# Shaping a nanobody against a DUF7344 protein

The target is a DUF7344 domain-containing protein from Halobacteriales, possibly a single domain of it, with this sequence: MTHGVDEATVRDKRLEDAGIDSNRLGDALDDPHCQYLLQYLRDTTGSASISDCATYVVSQITDSPQEEVSDDVLRRVQTWFYHGQLPMLDEHGVVEFDPDSRTVRLADDSPV

The binder is a 112-residue nanobody that starts as: EVQLVESGGGLVQAGGSLRLSCVASGITLGNNFLAWYRQPPGNERDWVATISGGSTAYADSVKGRFTVSRDNAKNTLYLQMNSLEPEDTATYYCWDFKRDIWGQGTLVTVSS

Here is the predicted structure of the unmutated complex.
């Protein structure tokens, strides 16, 4: 079976992909923290550190200048990004997360 | 006025279970970014678990044993702790990211 001109096969693959991605991504896209994270990444050329991502997201959620964001709050948000949000987005092909360098970028073939 | 109050701590034998509650007053928890931290005697506060929207993440030391959840009708955050070990002995705190507020803590002691 080929995926080229076989419309039934292509449709079946798209439905499987969309169903899996939309269930997981739907929950994430309803989360304002994820929405601001993705906005930041769309506006950033190349990779960003999770520290920079956390600073932006915290400033947006709290409506505070970035220089006024507490280091303790930033560390706790980075913990969430590192252990929860970024691994999930990476798993779904939305971002490319490098846990060793603690950097992330929007994936070239992101479904969102 | 605005408070988070933890309860449900106590003395339990190793292998036992406890459920901690964090009741909010003066604010609505909703789908907010909320976390549990713990402070073992003589040590710093360590991250335990986070819930944001419908997503959760856990420290490696508690994965599979602890479950964070919330009940918005009761404005309450929960931590279900199973298979407790002596190293889980700590004061447990809930934390609200948006307002950067903590509860007063509830002591959990796990005896061998």
């Amino acid at each position: 079976m080929t995926h080229g001109v076989d419309e039934a096969t292509v449709r079946d693959k798209r439905l499987e992909d969309a169903g899996i991605d939309s269930n997981r991504l739907g929950d994430a896209l309803d989360d304002p923290h994820c929405q601001y994270l993705l906005q930041y990444l769309r506006d950033t050329t190349g990779s960003a550190s999770i520290s920079d991502c956390a600073t932006y997201v915290v400033s947006q959620i709290t409506d505070s200048p970035q220089e006024e964001v507490s280091d303790d709050v930033l560390r706790r948000v980075q913990t969430w990004f590192y252990h929860g949000q970024l691994p999930m987005l990476d798993e779904h092909g939305v971002v490319e997360f490098d846990p060793d360098s603690r950097t992330v970028r929007l994936a070239d073939d992101s479904p969102v | 006025e605005v408070q988070l109050v933890e309860s449900g701590g106590g003395l339990v034998q190793a292998g036992g279970s406890l459920r901690l509650s964090c009741v909010a007053s003066g604010i609505t928890l909703g789908n907010n970014f909320l976390a549990w931290y713990r402070q073992p005697p003589g040590n710093e506060r360590d991250w335990v678990a986070t819930i944001s929207g419908g997503s959760t993440a856990y420290a490696d030391s508690v994965k599979g044993r602890f479950t964070v959840s919330r009940d918005n009708a009761k404005n309450t955050l929960y931590l279900q702790m199973n298979s407790l070990e002596p190293e889980d002995t700590a004061t447990y705190y809930c934390w609200d990211f948006k307002r950067d507020i903590w509860g007063q803590g509830t002591l959990v002691t796990v005896s061998s």

The site is mostly helical and includes target Asp31 and His33, the nonpolar Val58, Ile61, Val73 and Val77, and a stretch bearing Arg76, Trp80 and His83. Numbering runs sequentially along each chain, not by an antibody scheme. All structures and binding changes here are computed predictions, not measurements.

Every substitution is in the binder. Each mutant is made from, and compared with, the baseline, meaning the best design so far.

## CDR2 and CDR3 at the interface

Does the S52N, S55P mutant represent an improvement in binding?

No, it is a predicted regression. Binder Ser52 hydrogen-bonds to target Asp31 and His33, whereas Asn52 keeps only the bond to Asp31. Position 55 shifts from target Trp80 to Gly84 and Met88, and binder Ala57 also loses Trp80. Either substitution could be responsible.

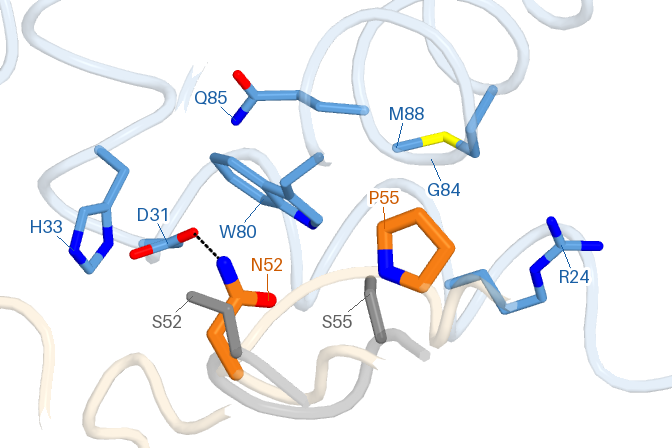
S52N and S55P, with old side chains in gray, new ones in orange, and target residues including Asp31, His33 and Trp80 in blue. Each close-up shows one of several predicted models, with close polar atoms joined by dashes; the text goes by what most predictions agree on, which may be fewer bonds.

Does F97K make the binder stick better to the target?

No, it makes predicted binding far worse. Binder Phe97, in CDR3, nestles among target His33, Val58, Ile61, Val73 and Val77. The mutant cannot be placed reliably, probably because lysine brings a charge into a largely greasy patch.

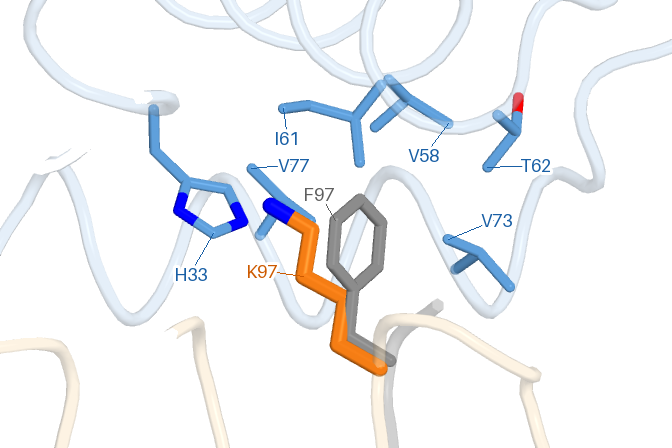
F97K, overlaid on the baseline pose, near target Val58, Ile61 and Val77.

In which direction do S52H and F97M push binding?

Sharply downward in the prediction, with no dependable binding geometry. Histidine may be too bulky for the serine's place beside target Asp31 and His33, while methionine replaces a rigid ring with a flexible chain. Their effects cannot be separated.

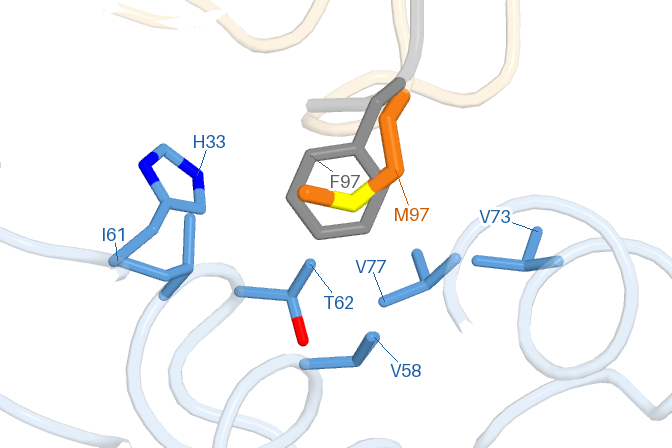
F97M among target His33, Val58, Ile61 and Val77.

What is the net effect on binding when the baseline takes S52D and D100N?

A large predicted loss, and the binder's position becomes uncertain. Binder Asp52 would put a negative charge next to target Asp31. Binder Asn100 also lacks the charge that lets Asp100 form a salt bridge with target Arg76, so both substitutions plausibly spoil the electrostatics.

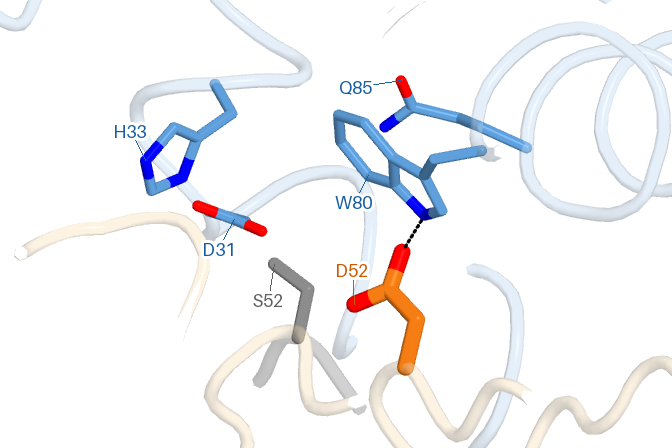
S52D beside target Asp31, His33 and Trp80.

## The loops around target His33 and Val77

Is F33P an improvement in binding?

No, the model predicts a regression. Binder Phe33, in CDR1, lies against target His33, Val77 and Trp80, but proline reaches only the histidine. Binder Ser55 and Ala57 also lose Trp80, suggesting that the fit loosens beyond the substitution itself.

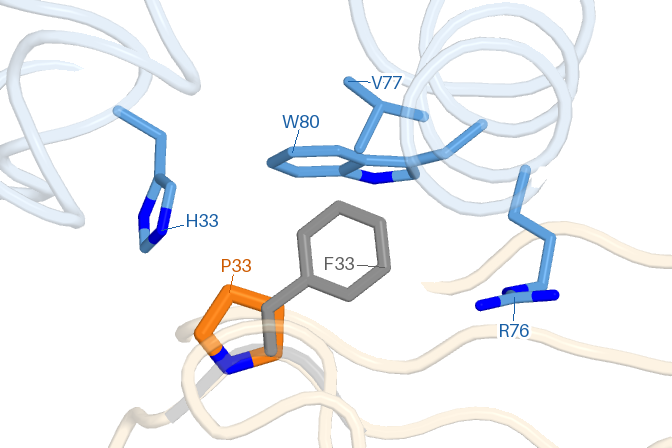
F33P with target His33, Val77 and Trp80.

Do S52Y and F97G help the binder stick?

No, predicted binding is far worse, and no trustworthy complex emerges. Glycine removes the side chain that covers the target's nonpolar patch, while tyrosine puts a large ring where a small serine makes hydrogen bonds. A cavity, crowding or both could explain the loss.

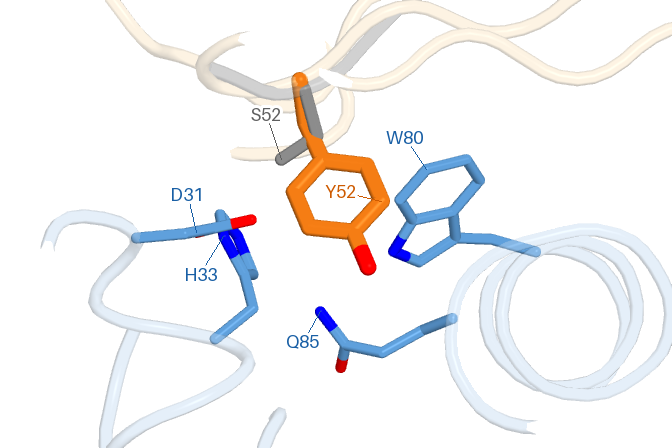
S52Y, overlaid on the baseline pose, near target Asp31, His33 and Trp80.

Which way does F97Y move binding?

Downward, as modelled. Binder Tyr97 keeps the phenylalanine's contacts and adds a hydrogen bond to target His33. However, binder Asp100 loses its salt bridge to target Arg76, and binder Ser55 and Ala57 leave target Trp80. Accommodating the hydroxyl seems to cost more than the new bond returns.

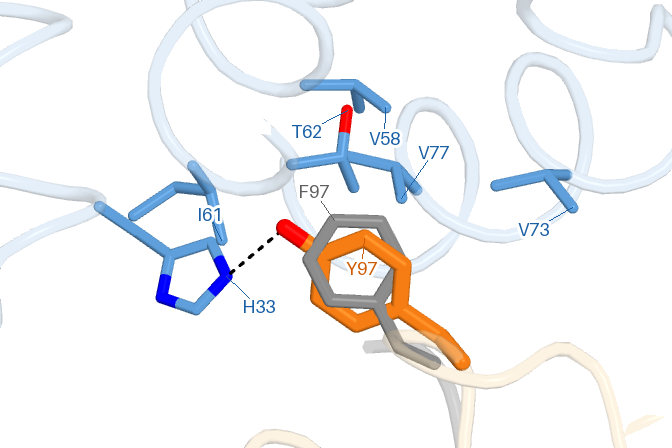
F97Y among target His33, Val58, Ile61 and Val77.

What is the net effect of F97D with D100W?

A large loss in expected binding, with no settled pose. Binder Asp97 would face nonpolar target side chains that cannot compensate for its charge. Binder Trp100 adds bulk near target Val73 and cannot form the salt bridge to Arg76. Either could be damaging.

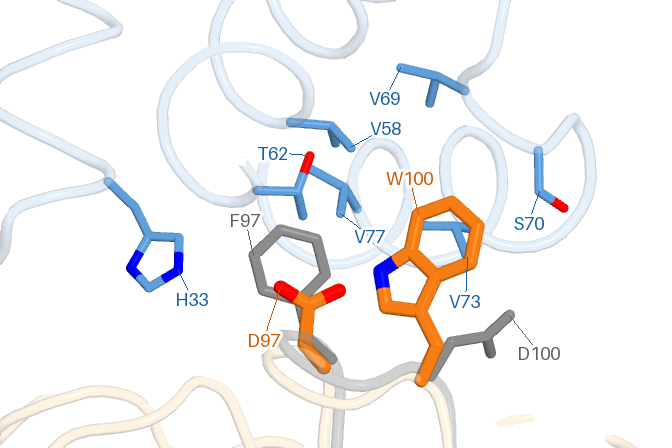
F97D and D100W, overlaid on the baseline pose, near target Val58, Ser70, Val73 and Val77.

Does the F33M, A57G mutant improve on the baseline?

Yes, it is a predicted improvement, and both substitutions carry forward. Binder Met33 keeps target His33 and Trp80 but gives up Val77. Binder Gly57 only grazes target Trp80, where alanine meets both Trp80 and His83. These sparser contacts do not explain the gain, and neither substitution can be credited alone.

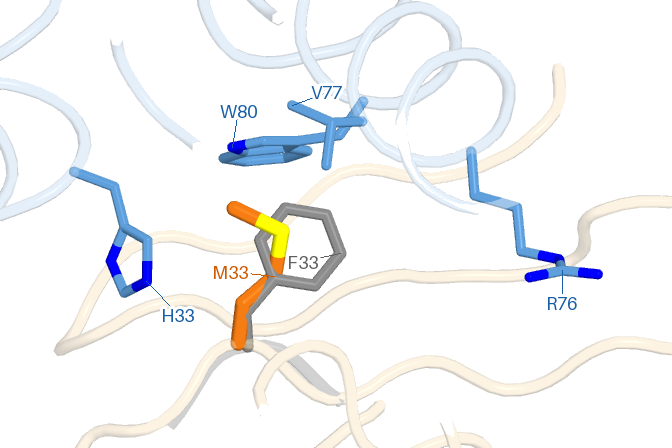
F33M with target His33, Val77 and Trp80.

Do G53K and F97I make the binder hold on better?

No, they make predicted binding far worse and leave the complex ill-defined. Binder Gly53 sits just within reach of target Asp31. Lysine might seem a natural partner for that acid, but it could strain the loop, and branched isoleucine may fit the nonpolar patch poorly.

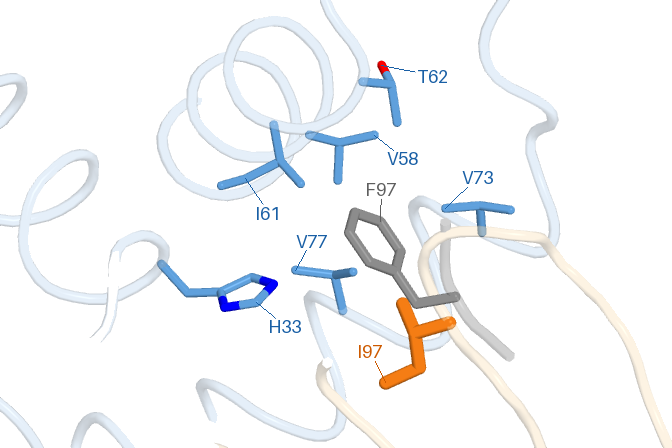
F97I among target Val58, Ile61, Val73 and Val77.

## The surface around target Trp80

In which direction do T56I and G57F push binding?

Downward, according to the model. Both original residues only brush target Trp80. Binder Ile56 gains a backbone hydrogen bond to target Arg24, and Phe57 spreads over target Trp80, Gly84, Gln85 and Met88. Binder Ser55 loses Trp80, however, so the added contacts may displace a better arrangement.

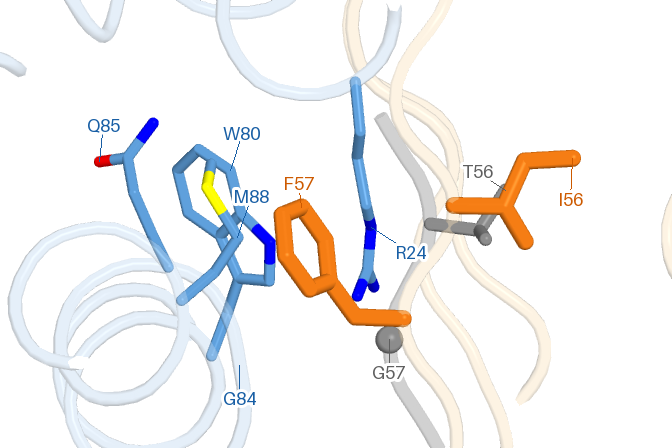
T56I and G57F with target Arg24, Trp80 and Met88.

What is the net result of giving the baseline T50M and T56L?

A large loss in predicted binding. Binder position 50 rests against target Trp80 before and after, and position 56 stays at its fringe, so the contacts offer no explanation. Both threonines give way to longer, nonpolar side chains, which might disturb the shape of CDR2.

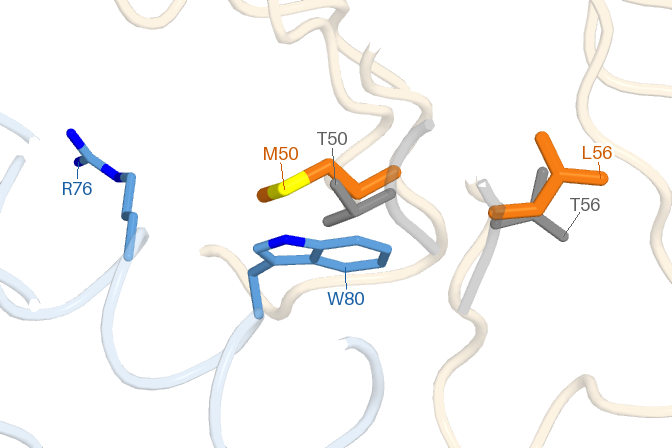
T50M and T56L beside target Arg76 and Trp80.

Does S55F with G57A represent an improvement?

No, a predicted regression. Binder Phe55 keeps the serine's contact with target Trp80 and extends to Arg24, Gly84, Gln85 and Met88, while binder Ala57 hardly meets the target. Covering more surface again fails to help, though the restored methyl group at 57 may share the blame.

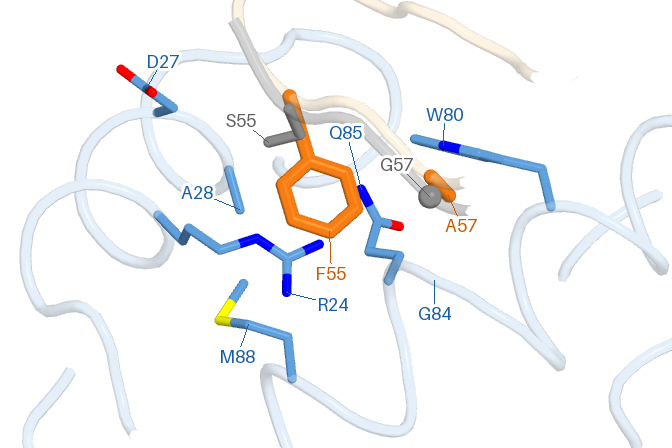
S55F and G57A with target Arg24, Trp80, Gln85 and Met88.

Do S52P and W95E make the binder stick better?

No, expected binding is far worse, and the model finds no convincing placement. Proline lacks the hydroxyl that binder Ser52 offers target Asp31 and His33. Glutamate could attract target Arg76, but it removes the broad ring that binder Trp95 lays against that arginine and target Val73.

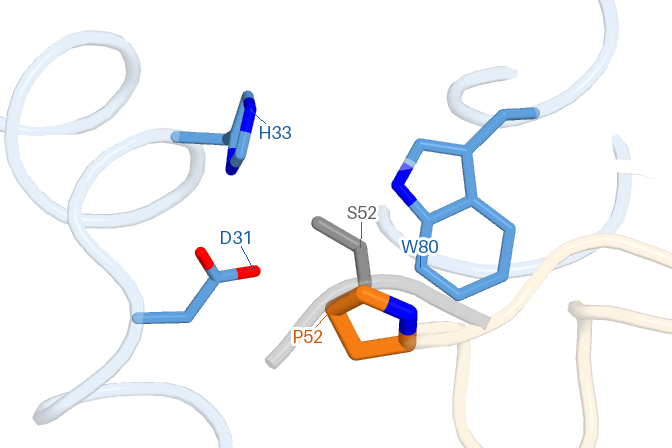
S52P, overlaid on the baseline pose, near target Asp31, His33 and Trp80.

Where does T56V push binding?

Nowhere; predicted binding stays about level, and the baseline keeps Thr56. Threonine and valine are similar in shape, and each only skims target Trp80, so the hydroxyl appears to matter little.

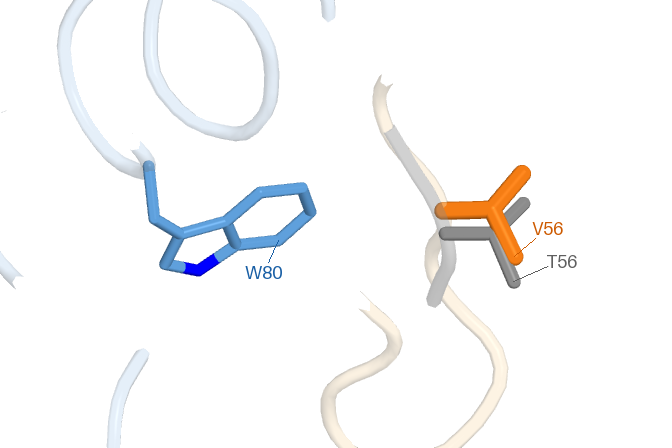
T56V beside target Trp80.

## Target Asp27 to His33 and the nonpolar patch

What is the net effect of N32R?

A net gain in predicted binding, and Arg32 joins the baseline. Like the asparagine, it makes only glancing contact with target His33, although binder Phe97 now also reaches target Thr62. A small shift in fit, or attraction to this acidic target, could contribute, but no new salt bridge appears.

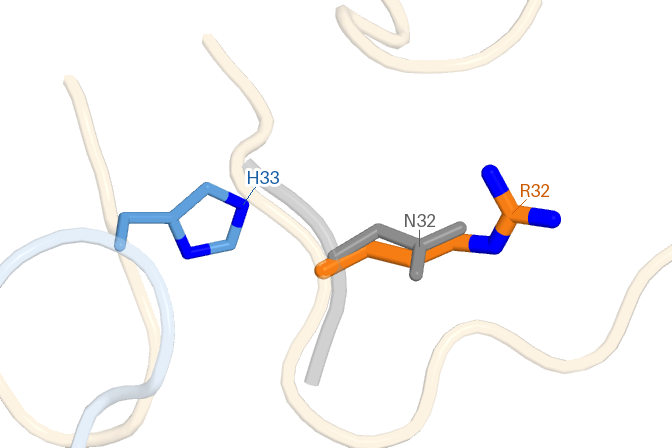
N32R beside target His33.

Is G54L an improvement in binding?

No, modelled binding is neither clearly better nor worse, so Gly54 stays. Leucine leans on target Asp27, which glycine scarcely reaches. A nonpolar side chain probably gains little from meeting a charged one.

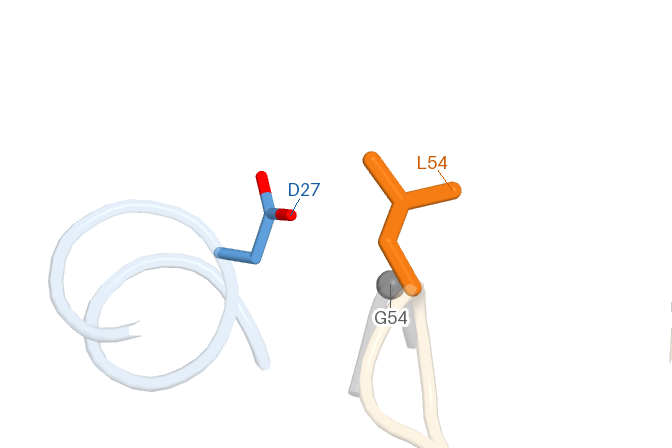
G54L beside target Asp27.

Do S55P and F97L make the binder stick better to the target?

Yes, they improve predicted binding, and both are kept. Binder Pro55 retains target Trp80 and adds Asp27, Ala28 and Asp31. Binder Leu97 holds target Val58, Ile61 and Val77 but releases His33, Thr62 and Val73, while binder Met33 gains a backbone hydrogen bond to target His33.

The smaller leucine may let the loops settle differently, though neither substitution is tested alone. Pro55 meets different target residues here than in the S52N, S55P mutant, so its role seems to depend on its neighbours.

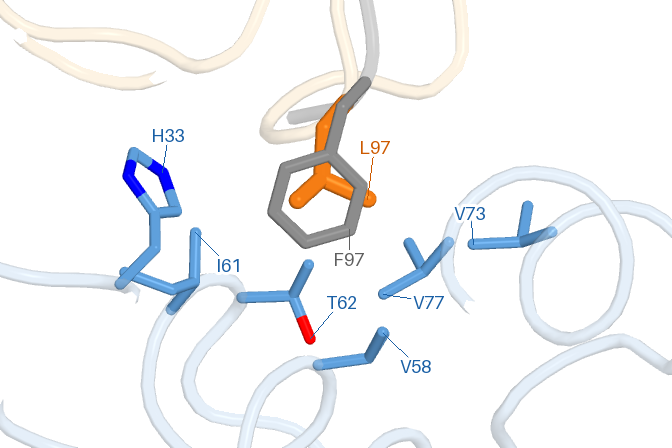
F97L among target His33, Val58, Ile61 and Val77.

In which direction do P55H and L97Y push binding?

Steeply downward in the prediction, leaving no reliable pose. Histidine replaces the compact proline beside target Asp27, Ala28 and Asp31. Tyrosine, already unfavorable in the starting design, brings bulk and a hydroxyl to the nonpolar patch. Both may crowd the interface.

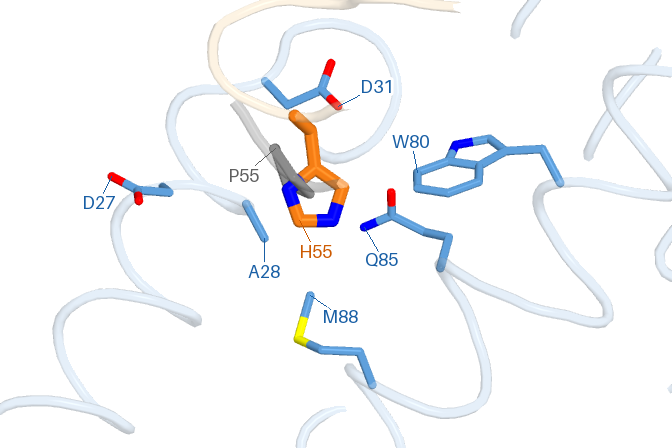
P55H with target Asp27, Ala28, Asp31 and Trp80.

## The interface as a whole

The best design carries N32R, F33M, S55P, A57G and F97L. It has a confidently modelled interface and is predicted to bind far better than the start.

Its sequence is: EVQLVESGGGLVQAGGSLRLSCVASGITLGNRMLAWYRQPPGNERDWVATISGGPTGYADSVKGRFTVSRDNAKNTLYLQMNSLEPEDTATYYCWDLKRDIWGQGTLVTVSS

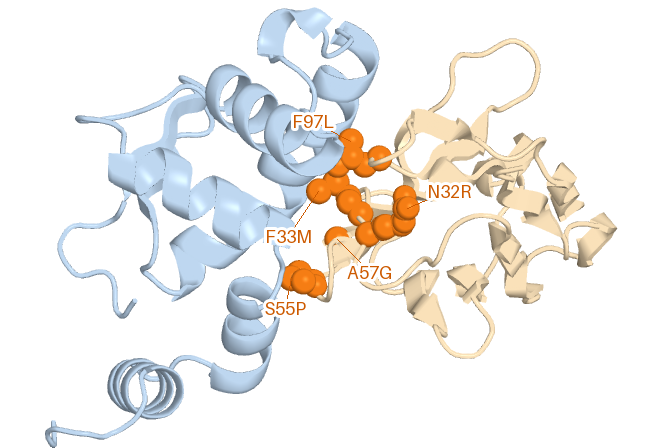
The final complex, with the target in pale blue, the binder in pale orange and side chains that differ from the start as orange spheres.

What does this target want from a binder?

The predictions favor a nonpolar side chain at binder position 97 against target Val58, Ile61 and Val77: leucine in the best design, phenylalanine before it. Lysine and tyrosine each do worse than phenylalanine. They also favor a small hydrogen-bonding serine at 52, facing target Asp31 and His33. Every mutant replacing it loses ground, though each also carries another substitution.

Binder Met33, Thr50, Ser52 and Pro55 gather around target Trp80, with Arg32 favored at the edge and glycine retained at 57. Binder Tyr37, Trp95 and Trp102 set aromatic rings against target Arg76, Asp100 supplies its salt bridge, and Trp47 covers target Thr79 and His83. These aromatic and salt-bridge roles rest on the modelled structure, since none is tested alone.

The predictions argue against charge at 97, proline at 33, and lengthening 50 and 56 together. They also disfavor the mutants whose CDR2 spreads toward target Gly84 and Met88. On this surface, compact side chains that preserve neighbouring contacts tend to fare better than large ones that simply touch more.